# Designing a minibinder against a Helicobacter FkbM methyltransferase domain protein

The target is the methyltransferase FkbM domain-containing protein from Helicobacter, or possibly one domain of it.

Target sequence: MSLQDGSGKLIASSSQSTIYTLDTIVQRSSFSPNFIKIDTDGFDFKVLRGAVATIKAYAPIIYFEWSYAHLLEQAESPLAIFPLLRELGYLELVIFDNFGTLLCVLPSDDRQNLALLMDYTKDSSQIHYYDVLAIPSQSAFNLQEYLQLYTKQNTQAREWI

Starting binder sequence: MKKFETMKEFYDDIIEWPAKGGPQDEDPDAVQVYDASFDDEKNVLTVDAIGGTIEVRLKKLKN

Modelled complex:
């Protein structure tokens, strides 16, 4: 029998619902989000759709898991979020594999390459999902500086340049 | 709708939502929330939701 006070999550103890959008949660605060990370195992698109007012108001940098298998479990279309993100001003995506390696930078409307990335996870024994960093068009985030720093810290010098 | 002046006030309110039945959102994109926490040093709100977590970093106001 465990004697711990518990580090596990508690399910709500009442019959009342505790269902919220991120917009509702942020609206009750007086602060401005500048970065949002979503890792909800296939509910990621649902969370993003529930955050549209927050995204419009604050244009945060967004980081989310993009998993074909998890999205299918929740009946989500794997490419459905990118037109929404582009409409909200997120023109550039930085794509990482599930080991944290930066793979590429894509325009958010590059449907062909986004589809190829999802197809790749269907057959790969090693790559099952991606992490996506979506960059708002009016952000102070400097993508070229980020890419230079990332390359300097995470790869060997490129001998073939 | 209640507005809070600090994240501590917000955090103190939402920690009671599971037991008291906090705001019910009618939006079809609402998700189940189990808990929330706030890290004062990092200025990060972590929402423990269905399937995992949502982390929200709030703008730091320095000086």
């Amino acid at each position: 029998m465990s004697l711990q006070d518990g580090s596990g999550k508690l399910i709500a103890s009442s019959s009342q619902s505790t269902i919220y959008t991120l917009d509702t949660i942020v609206q009750r605060s007086s602060f401005s989000p500048n970065f949002i990370k979503i890792d909800t195992d296939g509910f990621d698109f649902k969370v993003l759709r529930g955050a549209v007012a927050t995204i419009k108001a604050y244009a945060p940098i967004i980081y989310f898991e993009w998993s074909y298998a998890h999205l299918l479990e929740q009946a989500e279309s794997p490419l459905a979020i990118f037109p929404l993100l582009r409409e909200l001003g997120y023109l550039e995506l930085v794509i990482f594999d599930n080991f944290g390696t930066l793979l590429c930078v894509l325009p958010s409307d590059d449907r062909q390459n986004l589809a190829l990335l999802m197809d790749y996870t269907k057959d790969s024994s090693q790559i099952h999902y991606y992490d996506v960093l979506a960059i708002p068009s009016q952000s102070a985030f400097n993508l070229q500086e980020y890419l230079q720093l990332y390359t300097k810290q995470n790869t060997q010098a490129r001998e073939w340049i | 709708m209640k507005k809070f002046e600090t994240m501590k006030e917000f955090y103190d309110d939402i920690i009671e939502w599971p037991a008291k039945g906090g705001p019910q959102d009618e939006d079809p994109d609402a998700v189940q929330v189990y808990d929330a926490s706030f890290d004062d040093e990092k200025n990060v709100l972590t929402v423990d939701a269905i399937g995992g977590t949502i982390e929200v970093r709030l703008k730091k106001l320095k000086n």

Every structure and binding effect described here is predicted by computation, not measured.

## Variant 1

Problem: What do Lys3Gln, Met7Ile, Gly21Ser and Ile50Val do to the starting binder?

Solution: Together they are predicted to be harmless, and the start remains the running best. Ile7 and Val50 inherit the packing against target Phe31 and Phe43, respectively, suggesting that these rings accept different aliphatic partners. Binder loop positions 3 and 21 only graze the target before and after.

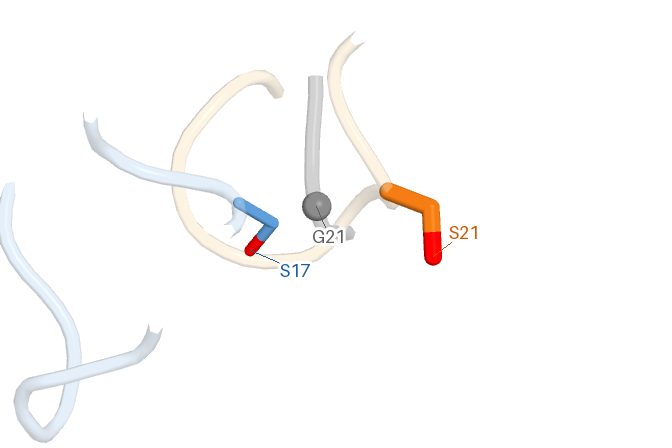
Gly21Ser near target Ser17, with the old side chain gray, the new one orange and the target blue. The close-ups each come from a single predicted structure, whose polar contacts are dashed; a bond that most other predictions lack is treated as absent in the text.

## Variant 2

Problem: How does the binder fare with Phe10Ser, Asp25Asn, Leu45Glu and Leu58His?

Solution: It is a poorer predicted binder and cannot be placed reliably. Originally, helix residue Phe10 rests on target Ile25 and Arg28, and strand residue Leu58 on target Phe31 and Pro33. Polar replacements may undermine that packing, though no single mutation can be blamed.

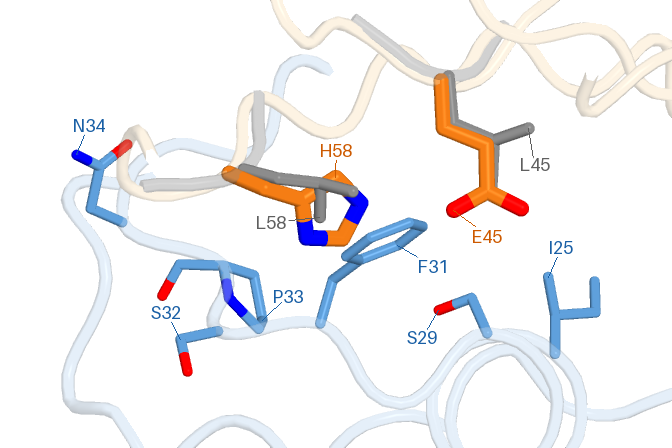
Leu58His and Leu45Glu, with target Ile25, Phe31 and Pro33.

## Variant 3

Problem: What follows from Ala19Gly, Ala30Leu, Gly51Asn and Arg57Tyr?

Solution: The set is predicted to be very harmful. In the running best, Ala30 lies against target Ile19 and Tyr20, Gly51 skirts the target's Thr40 loop, and Arg57 pairs its backbone with target Asn34 and Phe35. The variant gives no dependable complex, leaving the cause open.

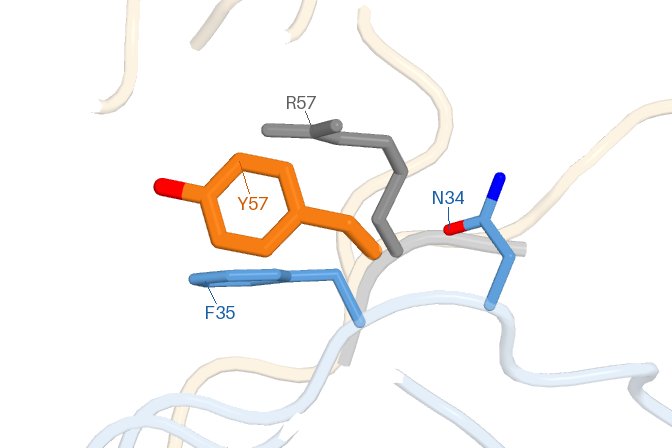
Arg57Tyr beside target Asn34 and Phe35.

## Variant 4

Problem: What about Gly51Thr with Arg57Leu?

Solution: This is a far poorer predicted binder, again with uncertain placement. Both positions also change in variant 3. The binder loop may need glycine's flexibility at 51, but these results cannot separate that from an effect at strand position 57.

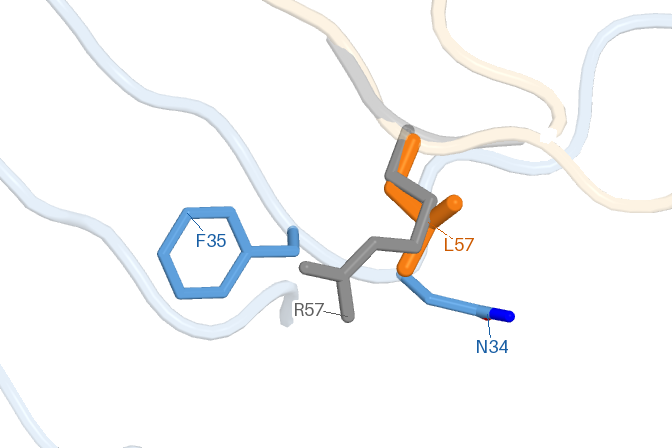
Arg57Leu beside target Asn34 and Phe35.

## Variant 5

Problem: Does Tyr11Ala, in the binder's helix, matter?

Solution: It is predicted to be very helpful and joins the running best. Neither side chain contacts the target consistently, so the effect appears indirect. Binder Trp17, Pro18 and Pro23 gain packing on target Ile25, Thr18 and Thr24, respectively, while losses include binder Asp13's salt bridge to target Arg28. Removing the bulky ring perhaps lets the helix settle differently.

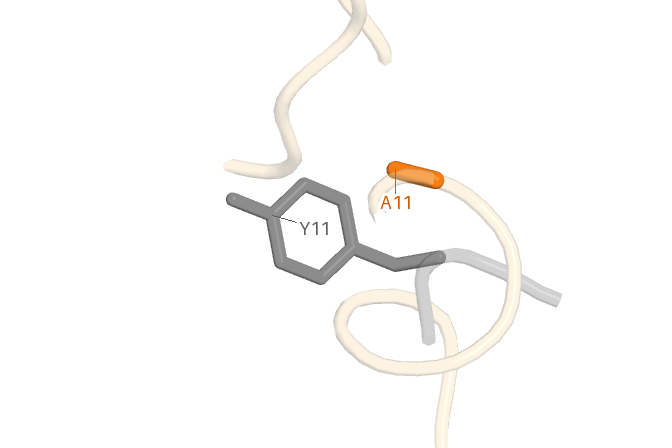
Tyr11Ala, with no target residue near enough to draw.

## Variant 6

Problem: What happens on adding Phe10Glu, Pro18Ile, Val33Ile and Arg57Tyr?

Solution: The result is a better predicted binder, and all four mutations carry forward. Position 10 trades packing on target Ile25 and Arg28 for contact with target Phe31 and hydrogen bonds to target Ser30, whose hydroxyl and backbone suit a carboxylate. The larger Ile33 reaches target Tyr20 and Ile25, whereas Ile18 makes only light contact.

The credit cannot be divided. Tyr57 does preserve the strand pairing, which makes it a less likely culprit in variant 3.

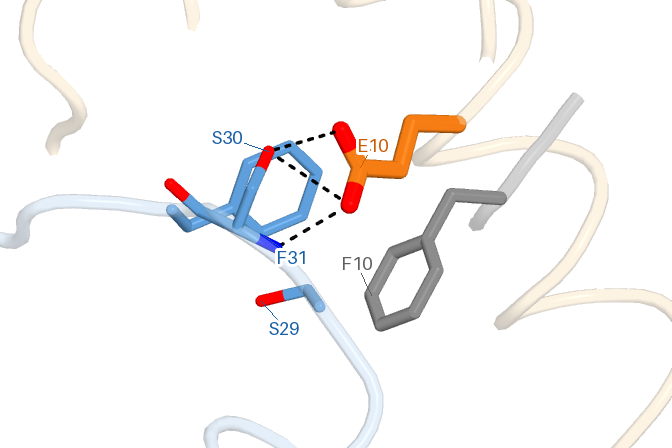
Phe10Glu with target Ser29, Ser30 and Phe31.

## Variant 7

Problem: How do Glu10Leu, Ile18Tyr, Ile33Leu and Tyr57Ile compare at those same positions?

Solution: They are predicted to be very harmful. Leu33 and Ile57 retain their backbone pairing, but Leu10 cannot supply the hydrogen bonds to target Ser30, and binder Ile14 leaves target Phe31. A loosened helix is one plausible explanation.

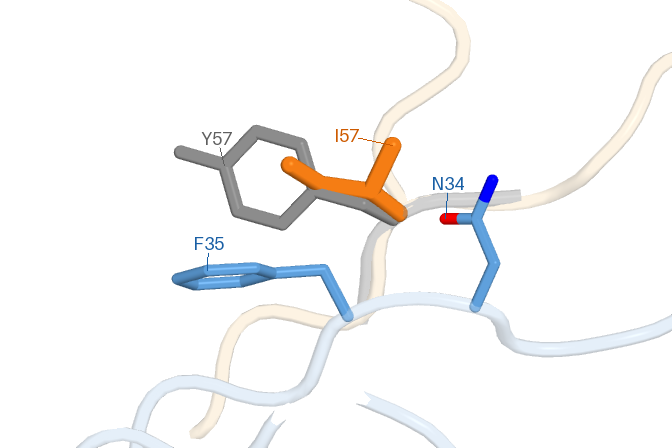
Tyr57Ile next to target Asn34 and Phe35.

## Variant 8

Problem: What is the effect of Met7Leu and Lys59Thr?

Solution: The pair is predicted to be harmless, but is not retained. Leu7 covers target Phe31 as methionine does. In the binder's last loop, Thr59 keeps the backbone pairing with target Ser32, adds a hydrogen bond to it and meets target Asn34, all without evident benefit.

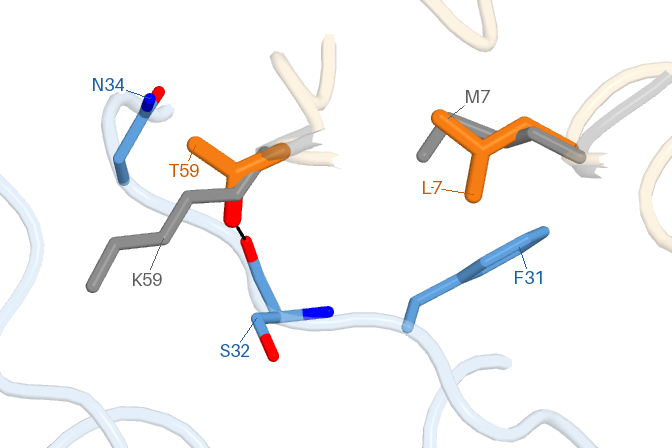
Lys59Thr and Met7Leu with target Phe31, Ser32 and Asn34.

## Variant 9

Problem: How does the binder respond to the loop mutation Asp25Phe?

Solution: It becomes a poorer predicted binder. Asp25 hydrogen-bonds to target Thr21 and Thr24, lies against target Tyr20 and pairs its backbone with target Ile19. Phenylalanine sustains none of this, probably because a nonpolar ring cannot replace a carboxylate among threonine hydroxyls.

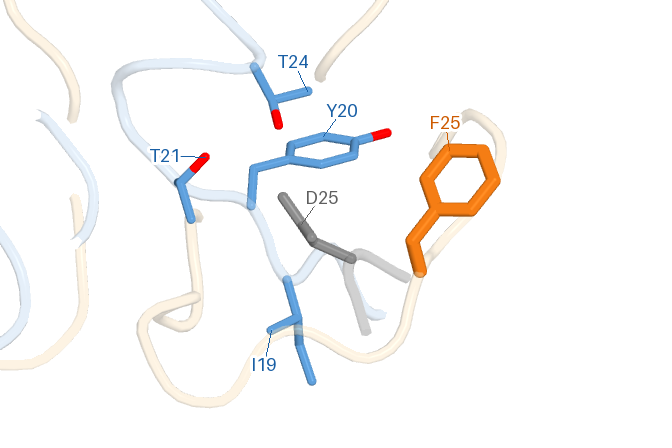
Asp25Phe with target Ile19, Tyr20, Thr21 and Thr24.

## Variant 10

Problem: Where do Ile14Pro, Ile18Val, Asp29Glu and Ala30Thr lead?

Solution: They yield a far poorer predicted binder, with no trustworthy bound arrangement. Beforehand, Ile14 contacts target Phe31 and loop residue Asp29 forms a salt bridge with target Arg49. Proline at 14 could disrupt the binder's helix, although the other mutations may contribute.

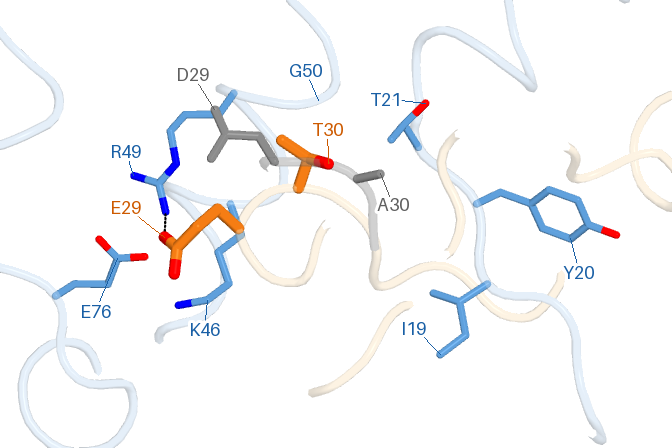
Asp29Glu and Ala30Thr with target Ile19, Tyr20, Lys46 and Arg49.

## Variant 11

Problem: What does Glu10Tyr do on its own?

Solution: It is predicted to be harmful. Tyrosine still leans on target Ser29 and Phe31, but the hydrogen bonds to target Ser30 disappear. This isolated mutation suggests that glutamate's polar bonds are worth more at this helix position than aromatic bulk.

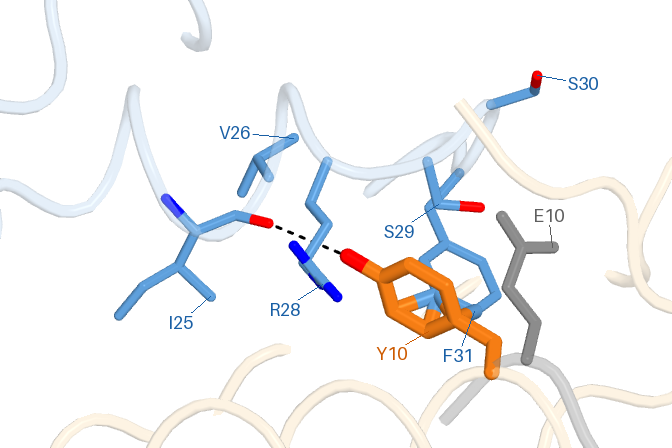
Glu10Tyr among target residues including Ser29, Ser30 and Phe31.

## Variant 12

Problem: How do Glu10Thr, Ala11Tyr, Gly51His and Thr53Tyr perform together?

Solution: The combination is predicted to be very harmful. His51 gains packing on target Phe43 and Tyr53 on target Asp39, but the shorter Thr10 lacks the bonds to target Ser30. Restoring Tyr11 also reverses variant 5, and losing Gly51 may add to the cost.

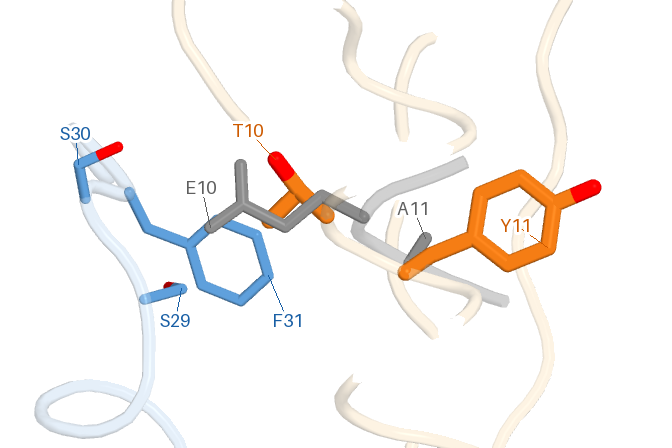
Glu10Thr and Ala11Tyr with target Ser29, Ser30 and Phe31.

## Variant 13

Problem: What comes of Glu10His, Val31Leu, Ile33Gln and Ile50Tyr?

Solution: A far poorer predicted binder results. His10 touches target Phe31 without bonding to target Ser30. On the binder's first strand, Leu31 reaches target Phe43, while Gln33 gains side-chain hydrogen bonds but gives up target Ile25. Tyr50 stays on target Phe43. The lost contacts may outweigh the new ones.

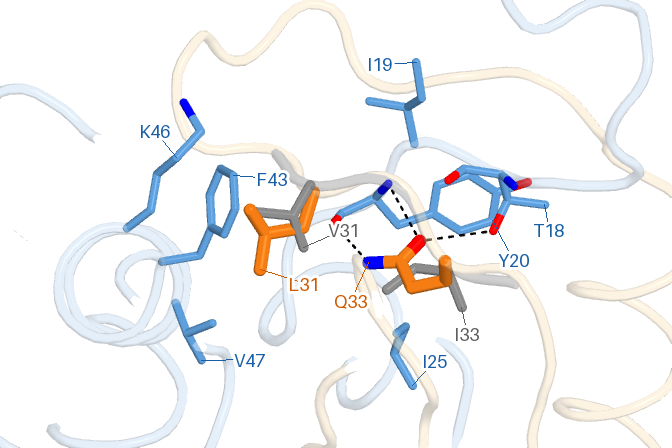
Val31Leu and Ile33Gln with target Thr18, Tyr20, Ile25, Phe43 and Val47.

## Variant 14

Problem: Does adding a charge through Gln24Glu change anything?

Solution: The mutation is predicted to be harmless, and the running best stands. This loop residue keeps its contact with target Ile19 and loses the one with target Ser17, which therefore seems dispensable.

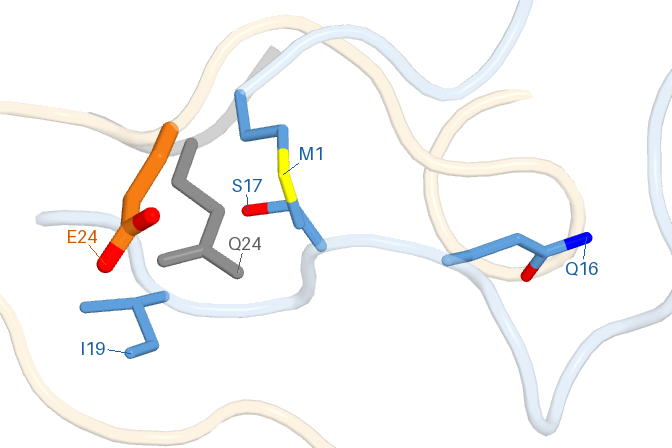
Gln24Glu near target Gln16, Ser17 and Ile19.

## Variant 15

Problem: And removing a charge through Asp13Asn?

Solution: The variant is a comparable predicted binder and is not adopted. In the running best, helix residue Asp13 only brushes target Arg28, so there is apparently little to lose when asparagine makes no lasting contact.

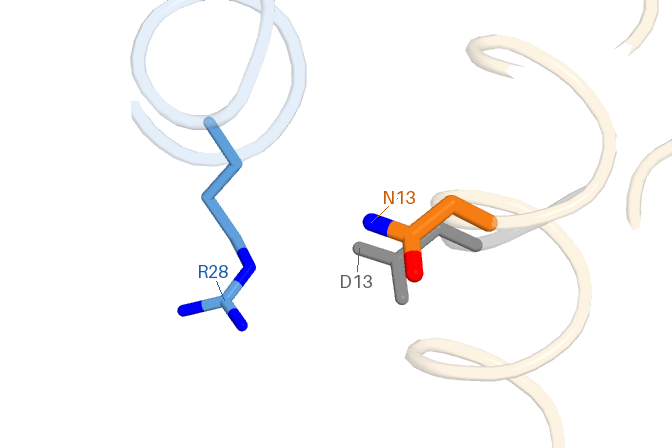
Asp13Asn near target Arg28.

## Variant 16

Problem: What do the loop mutations Gly21Ser and Gly52Ala bring?

Solution: They are predicted to be very harmful. Both glycines make only glancing contact, whereas Ser21 meets target Gln16 and Ala52 meets target Thr40. However, binder Val31 loses target Val47, and binder Ile33 loses target Ile25. Gly21Ser is tolerated in variant 1, on a different background, so suspicion falls on Ala52, whose methyl group may distort the turn.

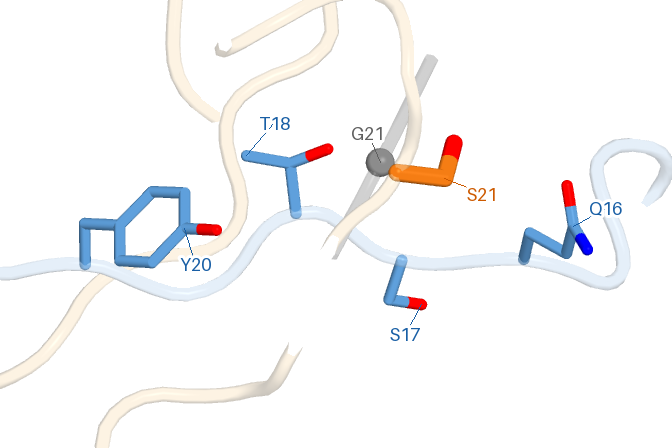
Gly21Ser with target Gln16, Ser17, Thr18 and Tyr20.

## Variant 17

Problem: How does the pair Ile14Leu and Leu61Lys fare?

Solution: It is predicted to be helpful, giving a new running best. Helix position 14 shifts from target Phe31 to target Ile25 and Arg28, while binder Ala11 gains contact with that phenylalanine. Near the binder's end, Leu61 scarcely reaches target Ser30, but Lys61 hydrogen-bonds to it and lies along target Phe31. Lysine's long chain and polar tip seem suited to this mixed surface, though either mutation could supply the gain.

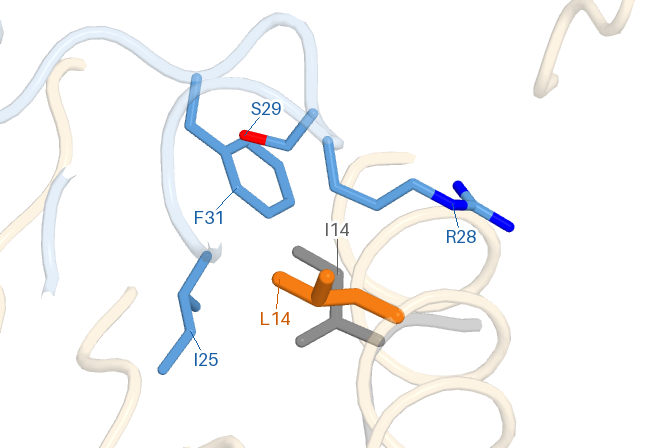
Ile14Leu with target Ile25, Arg28, Ser29 and Phe31.

## Variant 18

Problem: What does Glu16Ala do in the helix?

Solution: It is predicted to be harmless and is left behind. Neither residue engages the target persistently, consistent with a position that contributes little to the interface.

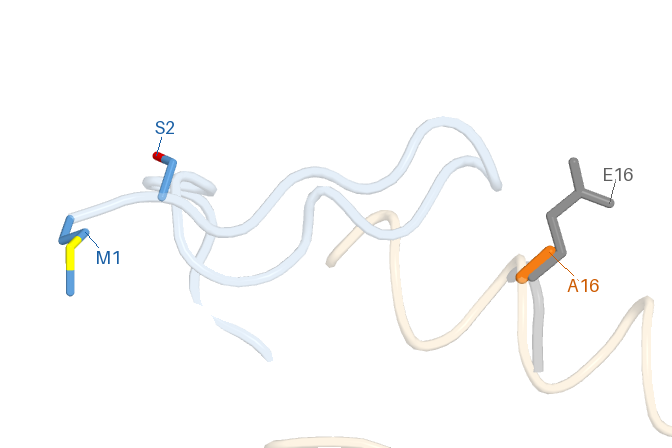
Glu16Ala with target Met1 and Ser2.

## Variant 19

Problem: What results from Ala30Val with Lys61Leu?

Solution: This variant is a poorer predicted binder. Leu61 gives up lysine's contacts with target Ser30 and Phe31. Val30 still sits on target Ile19 and Tyr20, but its neighbor Val31 loses target Val47. Either the missing lysine or crowding in the loop could be responsible.

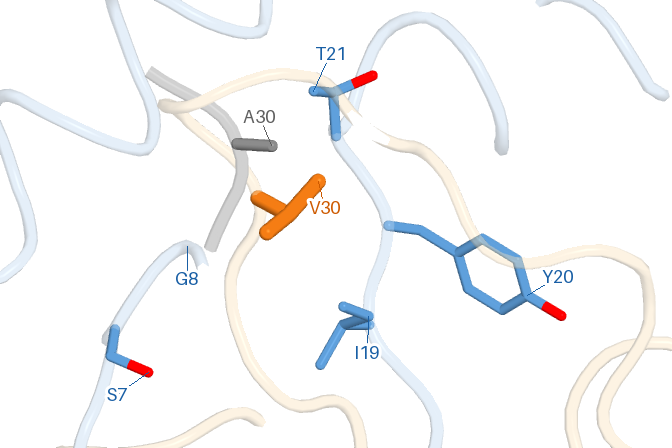
Ala30Val with target Ile19, Tyr20 and Thr21.

## The overall best design

Variant 17 is the best of the series and a far better predicted binder than the start, with a confidently modelled interface. It carries Phe10Glu, Tyr11Ala, Ile14Leu, Pro18Ile, Val33Ile, Arg57Tyr and Leu61Lys.

Final sequence: MKKFETMKEEADDLIEWIAKGGPQDEDPDAVQIYDASFDDEKNVLTVDAIGGTIEVYLKKKKN

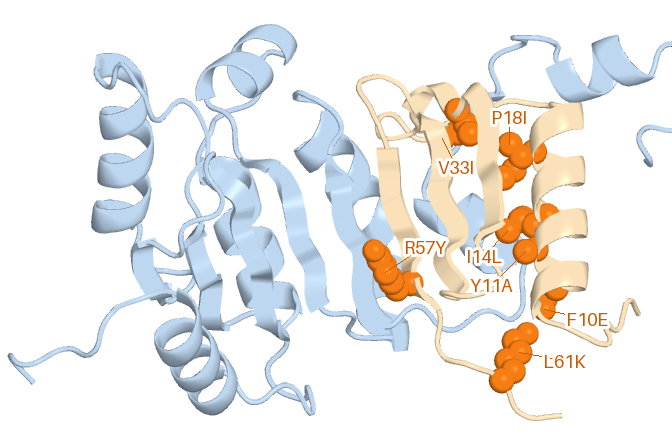
The final complex, with the target pale blue, the binder pale orange and side chains that differ from the start as orange spheres.

## What this target wants from a binder

The predictions favor backbone pairing along two stretches of the target. Binder positions 31 and 33 pair with target Tyr20 and Thr18, and binder positions 53, 55, 57 and 59 run along the target from Asp39 back to Ser32. Hydrophobic side chains accompany this pairing: binder Leu14, Ile18 and Ile33 cover target Ile25, binder Val31 and Ile54 meet target Val47, and binder Met7 and Leu58 meet target Phe31. Binder Trp17 spans target Tyr20 and Arg28.

Single mutations give the clearest predicted preferences: glutamate at binder position 10 to bond with target Ser30, aspartate at 25 to bond with target Thr21 and Thr24, and small alanine over tyrosine at 11. Lysine at 61 also appears favored, though it is only tested alongside other mutations.

The predictions argue against aromatic replacements for binder Glu10 and Asp25. Less directly, they discourage proline at helix position 14 and side chains at binder Gly51 or Gly52. Binder positions 13, 16 and 24 tolerate the mutations tried, and added contacts alone do not ensure a better predicted binder.